An arginine, set in a short helical stretch just after a proline and a leucine, marked the site on a DUF4031 domain-containing protein against which an antibody Fv was designed. Every structure and binding outcome described here was computed rather than measured.

Target sequence: MTVYIDPPTWPGHGRMWSHLVSDVSFEELHAFAASIGCPLRAFERDHYDVPEARYADAVRAGAREVGSKEIVRRITEAGLRRPKGRPAPPDVGRSALP

Starting Fv, numbered sequentially along each chain: VH: QVQLQESGPGLVKPSETLSLTCTVSGGSVSSSDDIWGWIRQPPGKGLEWIGSILGGIIPLYNPSLKSRVTISVDTSKNQFSLKMNSMTAADTAVYYCARNGGWDDESPESGSGKGLDYWGQGTLVTVSS VL: QSALTQPPSVSGAPGQRVAISCTGSSAKVGLRHFVHWYQQLPRTAPKLLIYGGSNRPSGVPDRFSGSQSGTSASLVITGLQPEDEADYFCQSYDLSIIAQVFGTGTKVTVL

Computed backbone of the complex, before any changes:
């Protein structure tokens, strides 16, 4: 299992946020998010948005702390990157979610 | 306020497919905050998670059962369903549907997930010739 | 088995304290995730008793408490009552196999 989280330095909606990703599969990512109570509405194409208050929960559950550039590198190399405004590539057995 | 009710046959022959439906009231099976699950309990034994469907969209399955399990949603009837192929006597159990709530809407930064906070009454499924 | 380990039974007299442990089948996988506890009265569905390690849902008496540290979790019942006689299950997540897992169950007997 390889789930990664960056520091909660991204502002939005009056809070600070982290990005939670998997470099293995969206199935792993969804299962990890569910295990810490992160709802599906926080999922944005290739990552979950995790508020600062939940950062420690994610790290405790086994997410590796890494920088945001490493987040993008790892999911790009895994073929899981889904940039905003781009159509999802064809991908048998994987899906982008709304 | 959420209520869940299992329905389906109580008797299934070996090798046949079990089909169960959970009817939800007081909530929506398509809510992106909720996880809808199936759990079973052989008589006199412990609980086993079968699988769940996140936000009514993303299924996750117990790997020991994954090859023969499908969970699906019918939003028009506010139901979610379990199909389990190739039933054997070892699959005799009480089958429960349940909800796992997510983070609280009022304080999304608080709580840790709510666990399986609503359960159906359970339905016994016996696998026998 | 990918179950969390619990003692098969514990007992106490009314008013006494009982504790139920929940440990992972592997120390490394066990209890990094939040642990939930369920009470199952005879012939009924399980009921959520403790979530997120230590939180009580509305309607659960404060004599029930949960804690979680390192590789284990504990459910404590103080002031044991006859109606507490039930089976108790812990539940957590095992991400090495991408599964929810339940404990083996503990029968609480009130003497």
């Amino acid at each position: 299992m390889t789930v990664y989280i960056d520091p909660p330095t991204w502002p939005g909606h009056g809070r600070m946020w982290s990005h939670l990703v998997s470099d293995v599969s969206f199935e792993e990512l969804h299962a990890f998010a569910a295990s810490i109570g992160c709802p599906l509405r926080a999922f944005e194409r290739d990552h979950y948005d995790v508020p600062e208050a939940r950062y420690a929960d994610a790290v405790r559950a086994g997410a590796r702390e890494v920088g945001s550039k490493e987040i993008v590198r790892r999911i790009t190399e895994a073929g899981l990157r889904r940039p905003k405004g781009r159509p999802a590539p064809p991908d048998v057995g994987r899906s982008a979610l709304p | 306020q959420v209520q869940l009710q299992e329905s389906g046959p109580g008797l299934v022959k070996p090798s046949e497919t079990l089909s169960l439906t959970c009817t939800v009231s007081g909530g929506s099976v398509s809510s992106s905050d909720d996880i809808w699950g199936w759990i079973r309990q052989p008589p006199g034994k412990g609980l086993e998670w079968i699988g769940s469907i996140l936000g009514g969209i993303i299924p996750l399955y117990n790997p020991s059962l994954k090859s023969r399990v499908t969970i699906s949603v019918d939003t028009s009837k506010n139901q979610f369903s379990l199909k389990m192929n190739s039933m054997t006597a070892a699959d005799t159990a009480v089958y429960y549907c349940a909800r796992n709530g997510g983070w609280d809407d009022e304080s999304p930064e608080s709580g840790s997930g709510k666990g399986l906070d609503y359960w159906g009454q359970g339905t016994l499924v016996t696998v026998s010739s | 088995q990918s179950a969390l380990t619990q003692p098969p039974s514990v007992s106490g007299a009314p008013g006494q304290r009982v504790a139920i442990s929940c440990t992972g089948s592997s120390a490394k996988v066990g209890l990094r995730h939040f642990v939930h506890w369920y009470q199952q009265l005879p012939r009924t569905a399980p009921k959520l008793l403790i979530y997120g390690g230590s939180n009580r849902p509305s309607g659960v008496p404060d004599r029930f408490s949960g804690s979680q540290s390192g590789t284990s979790a504990s459910l404590v019942i103080t002031g044991l009552q006859p109606e507490d006689e039930a089976d108790y299950f812990c539940q957590s997540y095992d991400l090495s196999i991408i599964a929810q897992v339940f404990g083996t169950g503990t029968k609480v007997t009130v003497l």

The arginine, target R41, initially formed salt bridges with heavy-chain D33 and D105. CDR-H2 lay against target H30 and L40, CDR-H3 covered target G37, P39 and R54, and the light chain met the helix bearing target S35. Each trial mutated the best design so far, the incumbent.

The first trial, heavy-chain L60E/S110D, was predicted to be harmful. In CDR-H3, D110 gained a backbone hydrogen bond to target R54. In CDR-H2, E60 still touched target A31, but a carboxylate is a poor partner for a methyl group, which may have outweighed that gain.

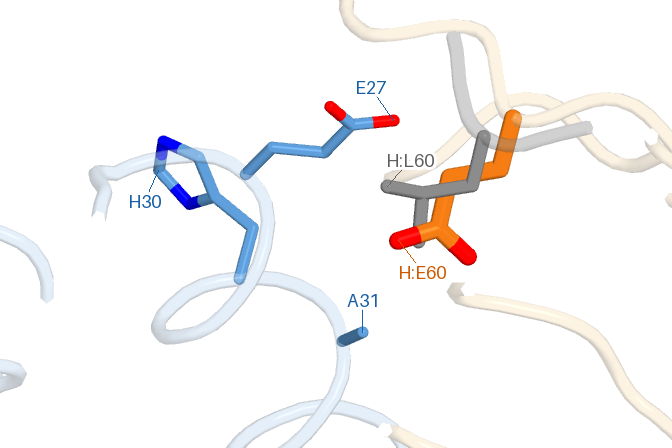
Heavy-chain L60E near target E27, H30 and A31, with the old side chain gray, the new one orange and target residues blue. Throughout, dashed lines are the polar contacts of just the one model drawn; a bond that most other predictions lack is treated as absent in the text.

The calculation strongly disfavored heavy-chain L54P/W103Y. Proline in CDR-H2 traded target H30 for L40, which neighboring heavy-chain I58 released. Tyrosine in CDR-H3 lost the tryptophan's hydrogen bonds to the target backbone at I36 and G37. Either mutation could have been responsible.

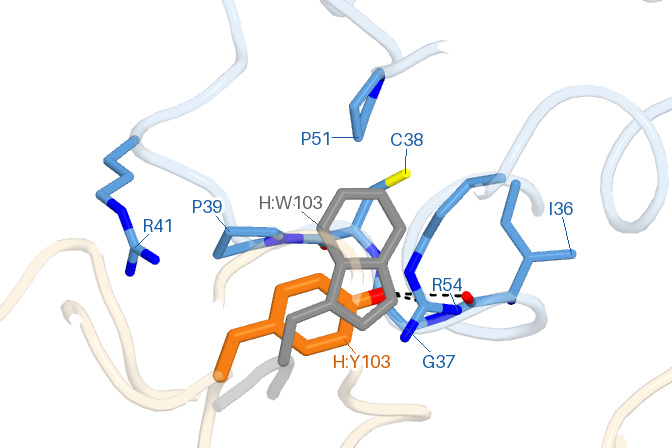
Heavy-chain W103Y beside target I36, G37, P39 and R54.

Heavy-chain S110R/S112G/G113A with light-chain Y93K was predicted to be harmful. A113 reached target I36, while R110 and G112 remained peripheral, and heavy-chain W103 lost its hydrogen bond to the I36 backbone. In CDR-L3, K93 still met target S35, though a flexible, charged side chain may have covered it less well than a ring.

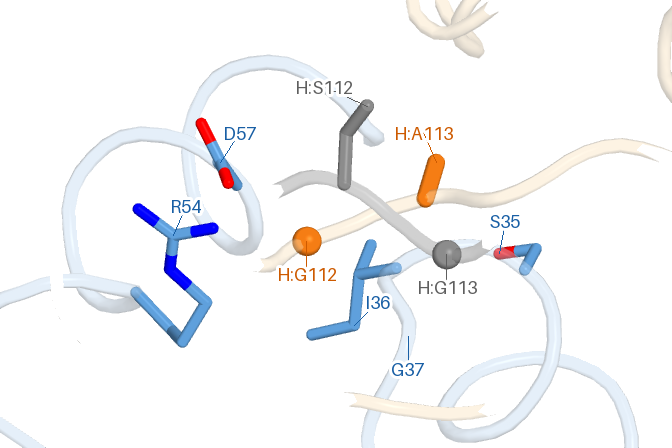
Heavy-chain S112G/G113A near target I36, G37, R54 and D57.

Combining heavy-chain G102N/S110T with light-chain L31P/Y93H appeared harmless in the prediction, but brought no advance. N102 settled against target G37 and P39, and H93 kept a ring on target S35. T110 only grazed the target, and light-chain position 31 stayed clear of it.

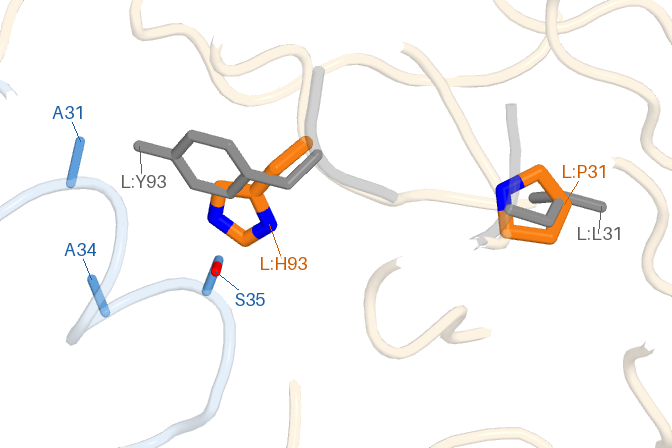
Light-chain L31P/Y93H, with target A31, A34 and S35.

Heavy-chain I58G with light-chain Y93I was disfavored by the calculation. Glycine gave up the packing on target H30 and L40, and the hydrophobic neighbors that moved in apparently did not compensate. I93 reached target A31, but light-chain L95 lost that residue.

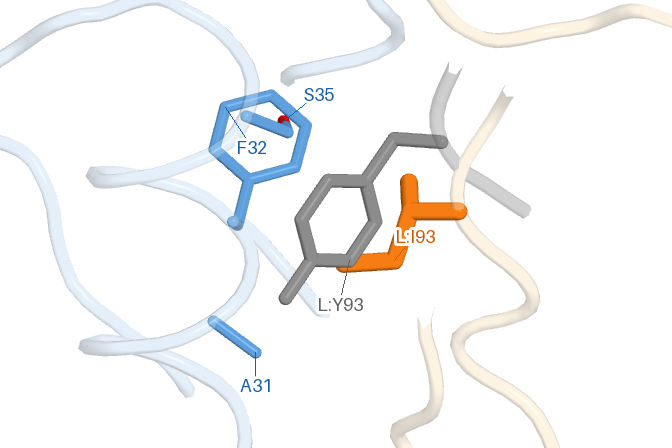
Light-chain Y93I beside target A31, F32 and S35.

For heavy-chain G55A/I58T/G102W/P108F, the prediction was severe harm. No reliable binding arrangement emerged, so contacts could not explain the result. Enlarging two glycines near the target may have crowded the loops, while threonine made position 58 more polar.

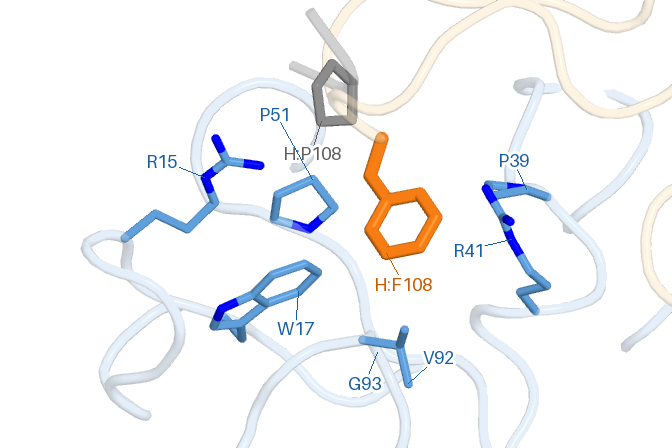
Heavy-chain P108F, with target R15, W17, P39 and R41.

Heavy-chain S32L/W103Y was favored by the calculation and became the incumbent. In CDR-H1, leucine kept the backbone hydrogen bond to target L40, lost that to R41, and packed against both residues. Y103 retained target G37, P39 and R54 without the tryptophan's hydrogen bonds. The new leucine-to-leucine contact was a plausible source of the gain, and the tyrosine's presence here shifted suspicion for the second trial toward L54P.

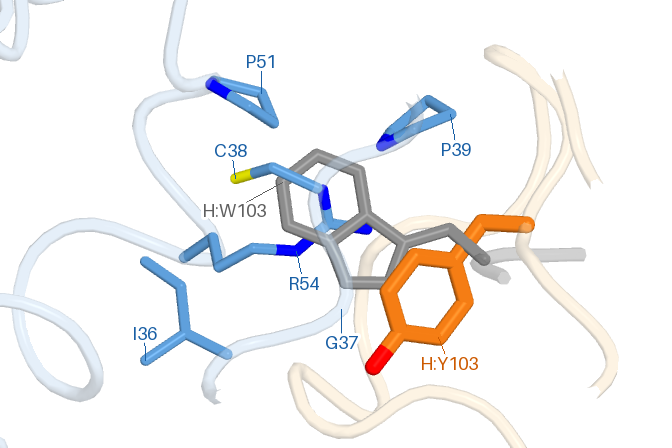
Heavy-chain W103Y against target G37, P39, P51 and R54.

Heavy-chain L54W/D105S with light-chain Y93H/L95K was predicted to be very harmful. W54 spread from target H30 as far as P39 and Y48, so broader contact did not ensure a better design. S105 forfeited the salt bridge to target R41, K95 brought a charge against hydrophobic target V3 and F32, and H93 kept the tyrosine's contacts.

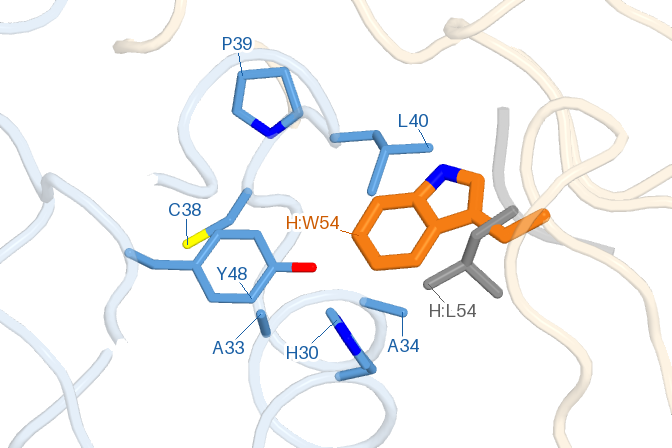
Heavy-chain L54W among target H30, A34, P39, L40 and Y48.

The calculation disfavored heavy-chain D33A/D105R. Both salt bridges to target R41 disappeared, and R105 turned to target H13 and V92. Neither those contacts nor new backbone hydrogen bonds elsewhere made up the difference, suggesting that R41 was better served by acidic partners.

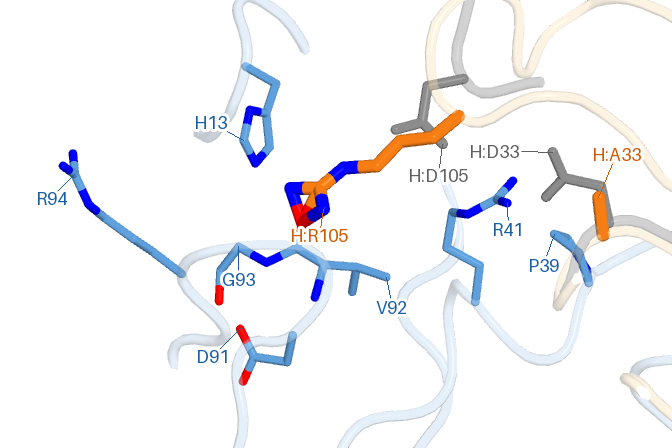
Heavy-chain D33A/D105R around target H13, R41 and V92.

Heavy-chain L54N/Y103R/G111Y/S112T was predicted to be harmless overall, leaving the incumbent in place. The Fv shifted on the target, with N54 slipping from target H30, R103 approaching the like-charged target R41, and T112 staying marginal. Y111 took over the packing on target P39 and R54, perhaps offsetting those costs.

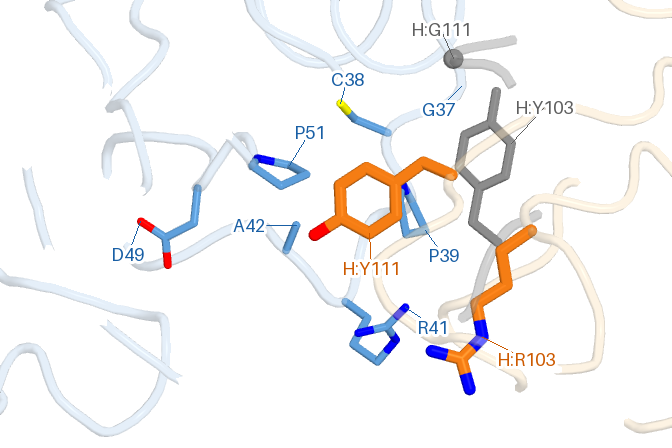
Heavy-chain Y103R/G111Y near target C38, P39, R41 and P51, with the old binder laid onto the new pose.

The calculation neither favored nor disfavored heavy-chain Y103P with light-chain Y93F. Proline retained only target P39, whereas F93 added target F32 to its contacts with A31 and S35. Neither a ring as large as tyrosine's at heavy-chain 103 nor the hydroxyl at light-chain 93 seemed indispensable.

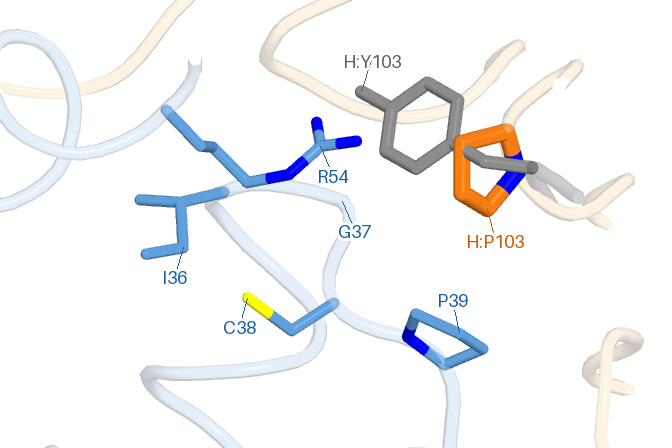
Heavy-chain Y103P beside target G37, P39 and R54.

Heavy-chain I57E/G101S/Y103W with light-chain R32G was likewise predicted to be harmless, without gain. The restored tryptophan recovered its backbone hydrogen bond to target G37 and packed more widely, E57 still lay on target L40, and S101 made no lasting contact. Against this, G32 loosened the hold on target A61, and light-chain H33 lost its hydrogen bond to target S35.

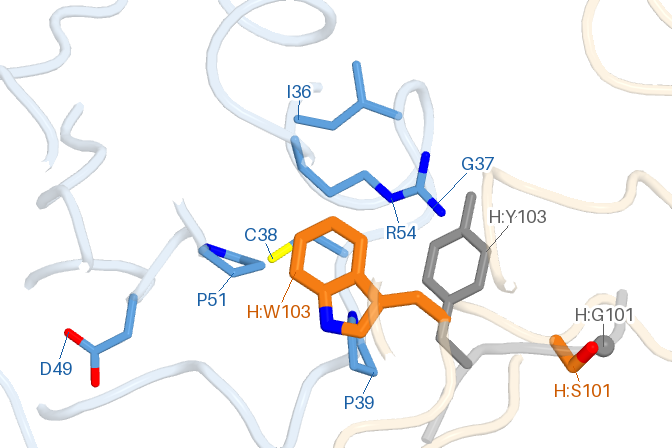
Heavy-chain G101S/Y103W, with target G37, C38, P39, P51 and R54.

Heavy-chain L54P/E106D was strongly disfavored by the calculation. Proline again left target H30, and the shorter D106 exchanged a salt bridge with target R15 for a backbone hydrogen bond. Since asparagine at position 54 had also withdrawn from H30 in a tolerated design, proline's constraint on the loop backbone was a likelier cause than the lost contact alone.

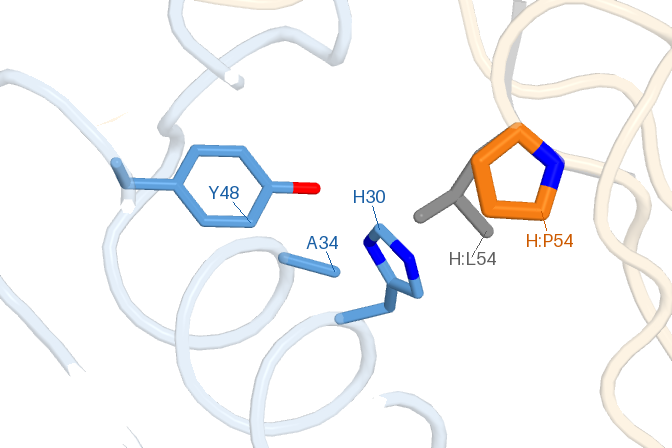
Heavy-chain L54P near target H30, A34 and Y48.

Harm was predicted for heavy-chain L60V/Y103R/P108S/G113R. The shorter V60 no longer reached target H30 or A31, S108 remained peripheral, and R113 lay on target G37. R103 again sat near target R41, this time without a tyrosine at heavy-chain 111 to cover the vacated surface.

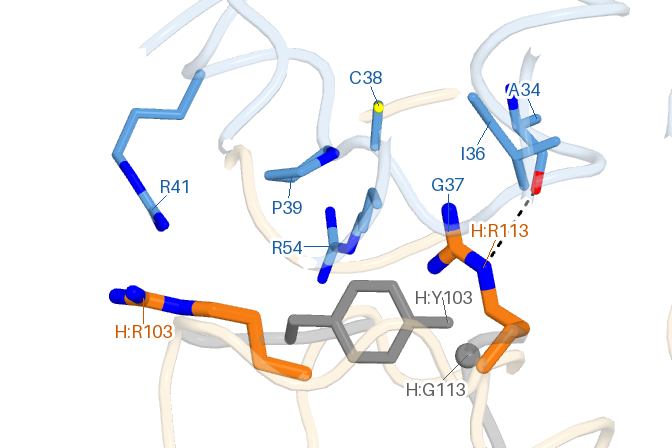
Heavy-chain Y103R/G113R near target G37, P39, R41 and R54.

Heavy-chain L54I/I57L/I58V/G113V was predicted to be helpful and replaced the incumbent. The conservative CDR-H2 mutations preserved the packing on target H30 and L40, while V113 added contact with target I36 and heavy-chain Y103 released target G37. Better hydrophobic fit was a reasonable inference, although A113 had also reached I36 in a disfavored design, and no mutation was tested alone.

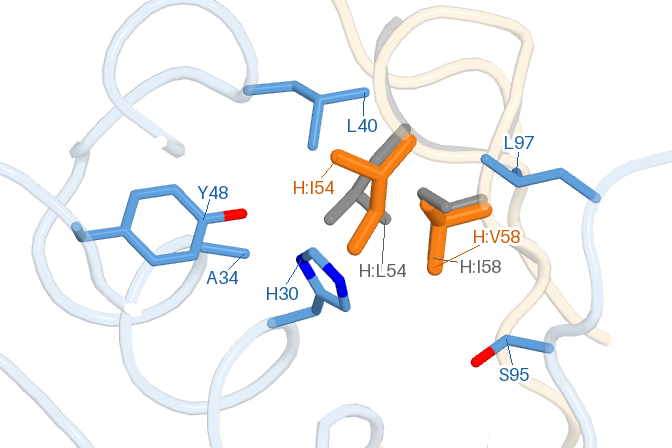
Heavy-chain L54I/I58V beside target H30, A34 and L40.

This design, carrying heavy-chain S32L/L54I/I57L/I58V/W103Y/G113V and an unchanged light chain, was the best overall. It was strongly favored over the start, and its interface was predicted with confidence.

Final Fv: VH: QVQLQESGPGLVKPSETLSLTCTVSGGSVSSLDDIWGWIRQPPGKGLEWIGSIIGGLVPLYNPSLKSRVTISVDTSKNQFSLKMNSMTAADTAVYYCARNGGYDDESPESGSVKGLDYWGQGTLVTVSS VL: QSALTQPPSVSGAPGQRVAISCTGSSAKVGLRHFVHWYQQLPRTAPKLLIYGGSNRPSGVPDRFSGSQSGTSASLVITGLQPEDEADYFCQSYDLSIIAQVFGTGTKVTVL

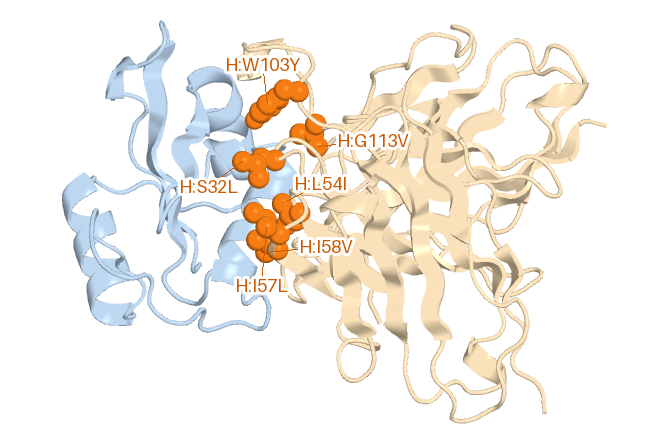
The final complex, with the target pale blue, the binder pale orange and side chains that differ from the start as orange spheres.

Taken together, the predictions favored medium-sized aliphatic side chains at heavy-chain 32, 54, 57 and 58 around target H30 and L40, leucine at heavy-chain 60 on target A31, and valine at heavy-chain 113 on target I36. They favored acidic partners for target R41, with heavy-chain D33 supplying the salt bridge in the final model, and retained heavy-chain K66 opposite target E27. Heavy-chain 103, over target P39 and R54, accepted tyrosine, tryptophan or even proline. On the light chain, an aromatic ring at 93 suited target S35, and leucine at 95 suited target A31 and F32. Although mutations were always judged in groups, the predictions argued against proline or tryptophan at heavy-chain 54, glycine or threonine at 58, a shorter or acidic residue at 60, and stripping the negative charge from around target R41.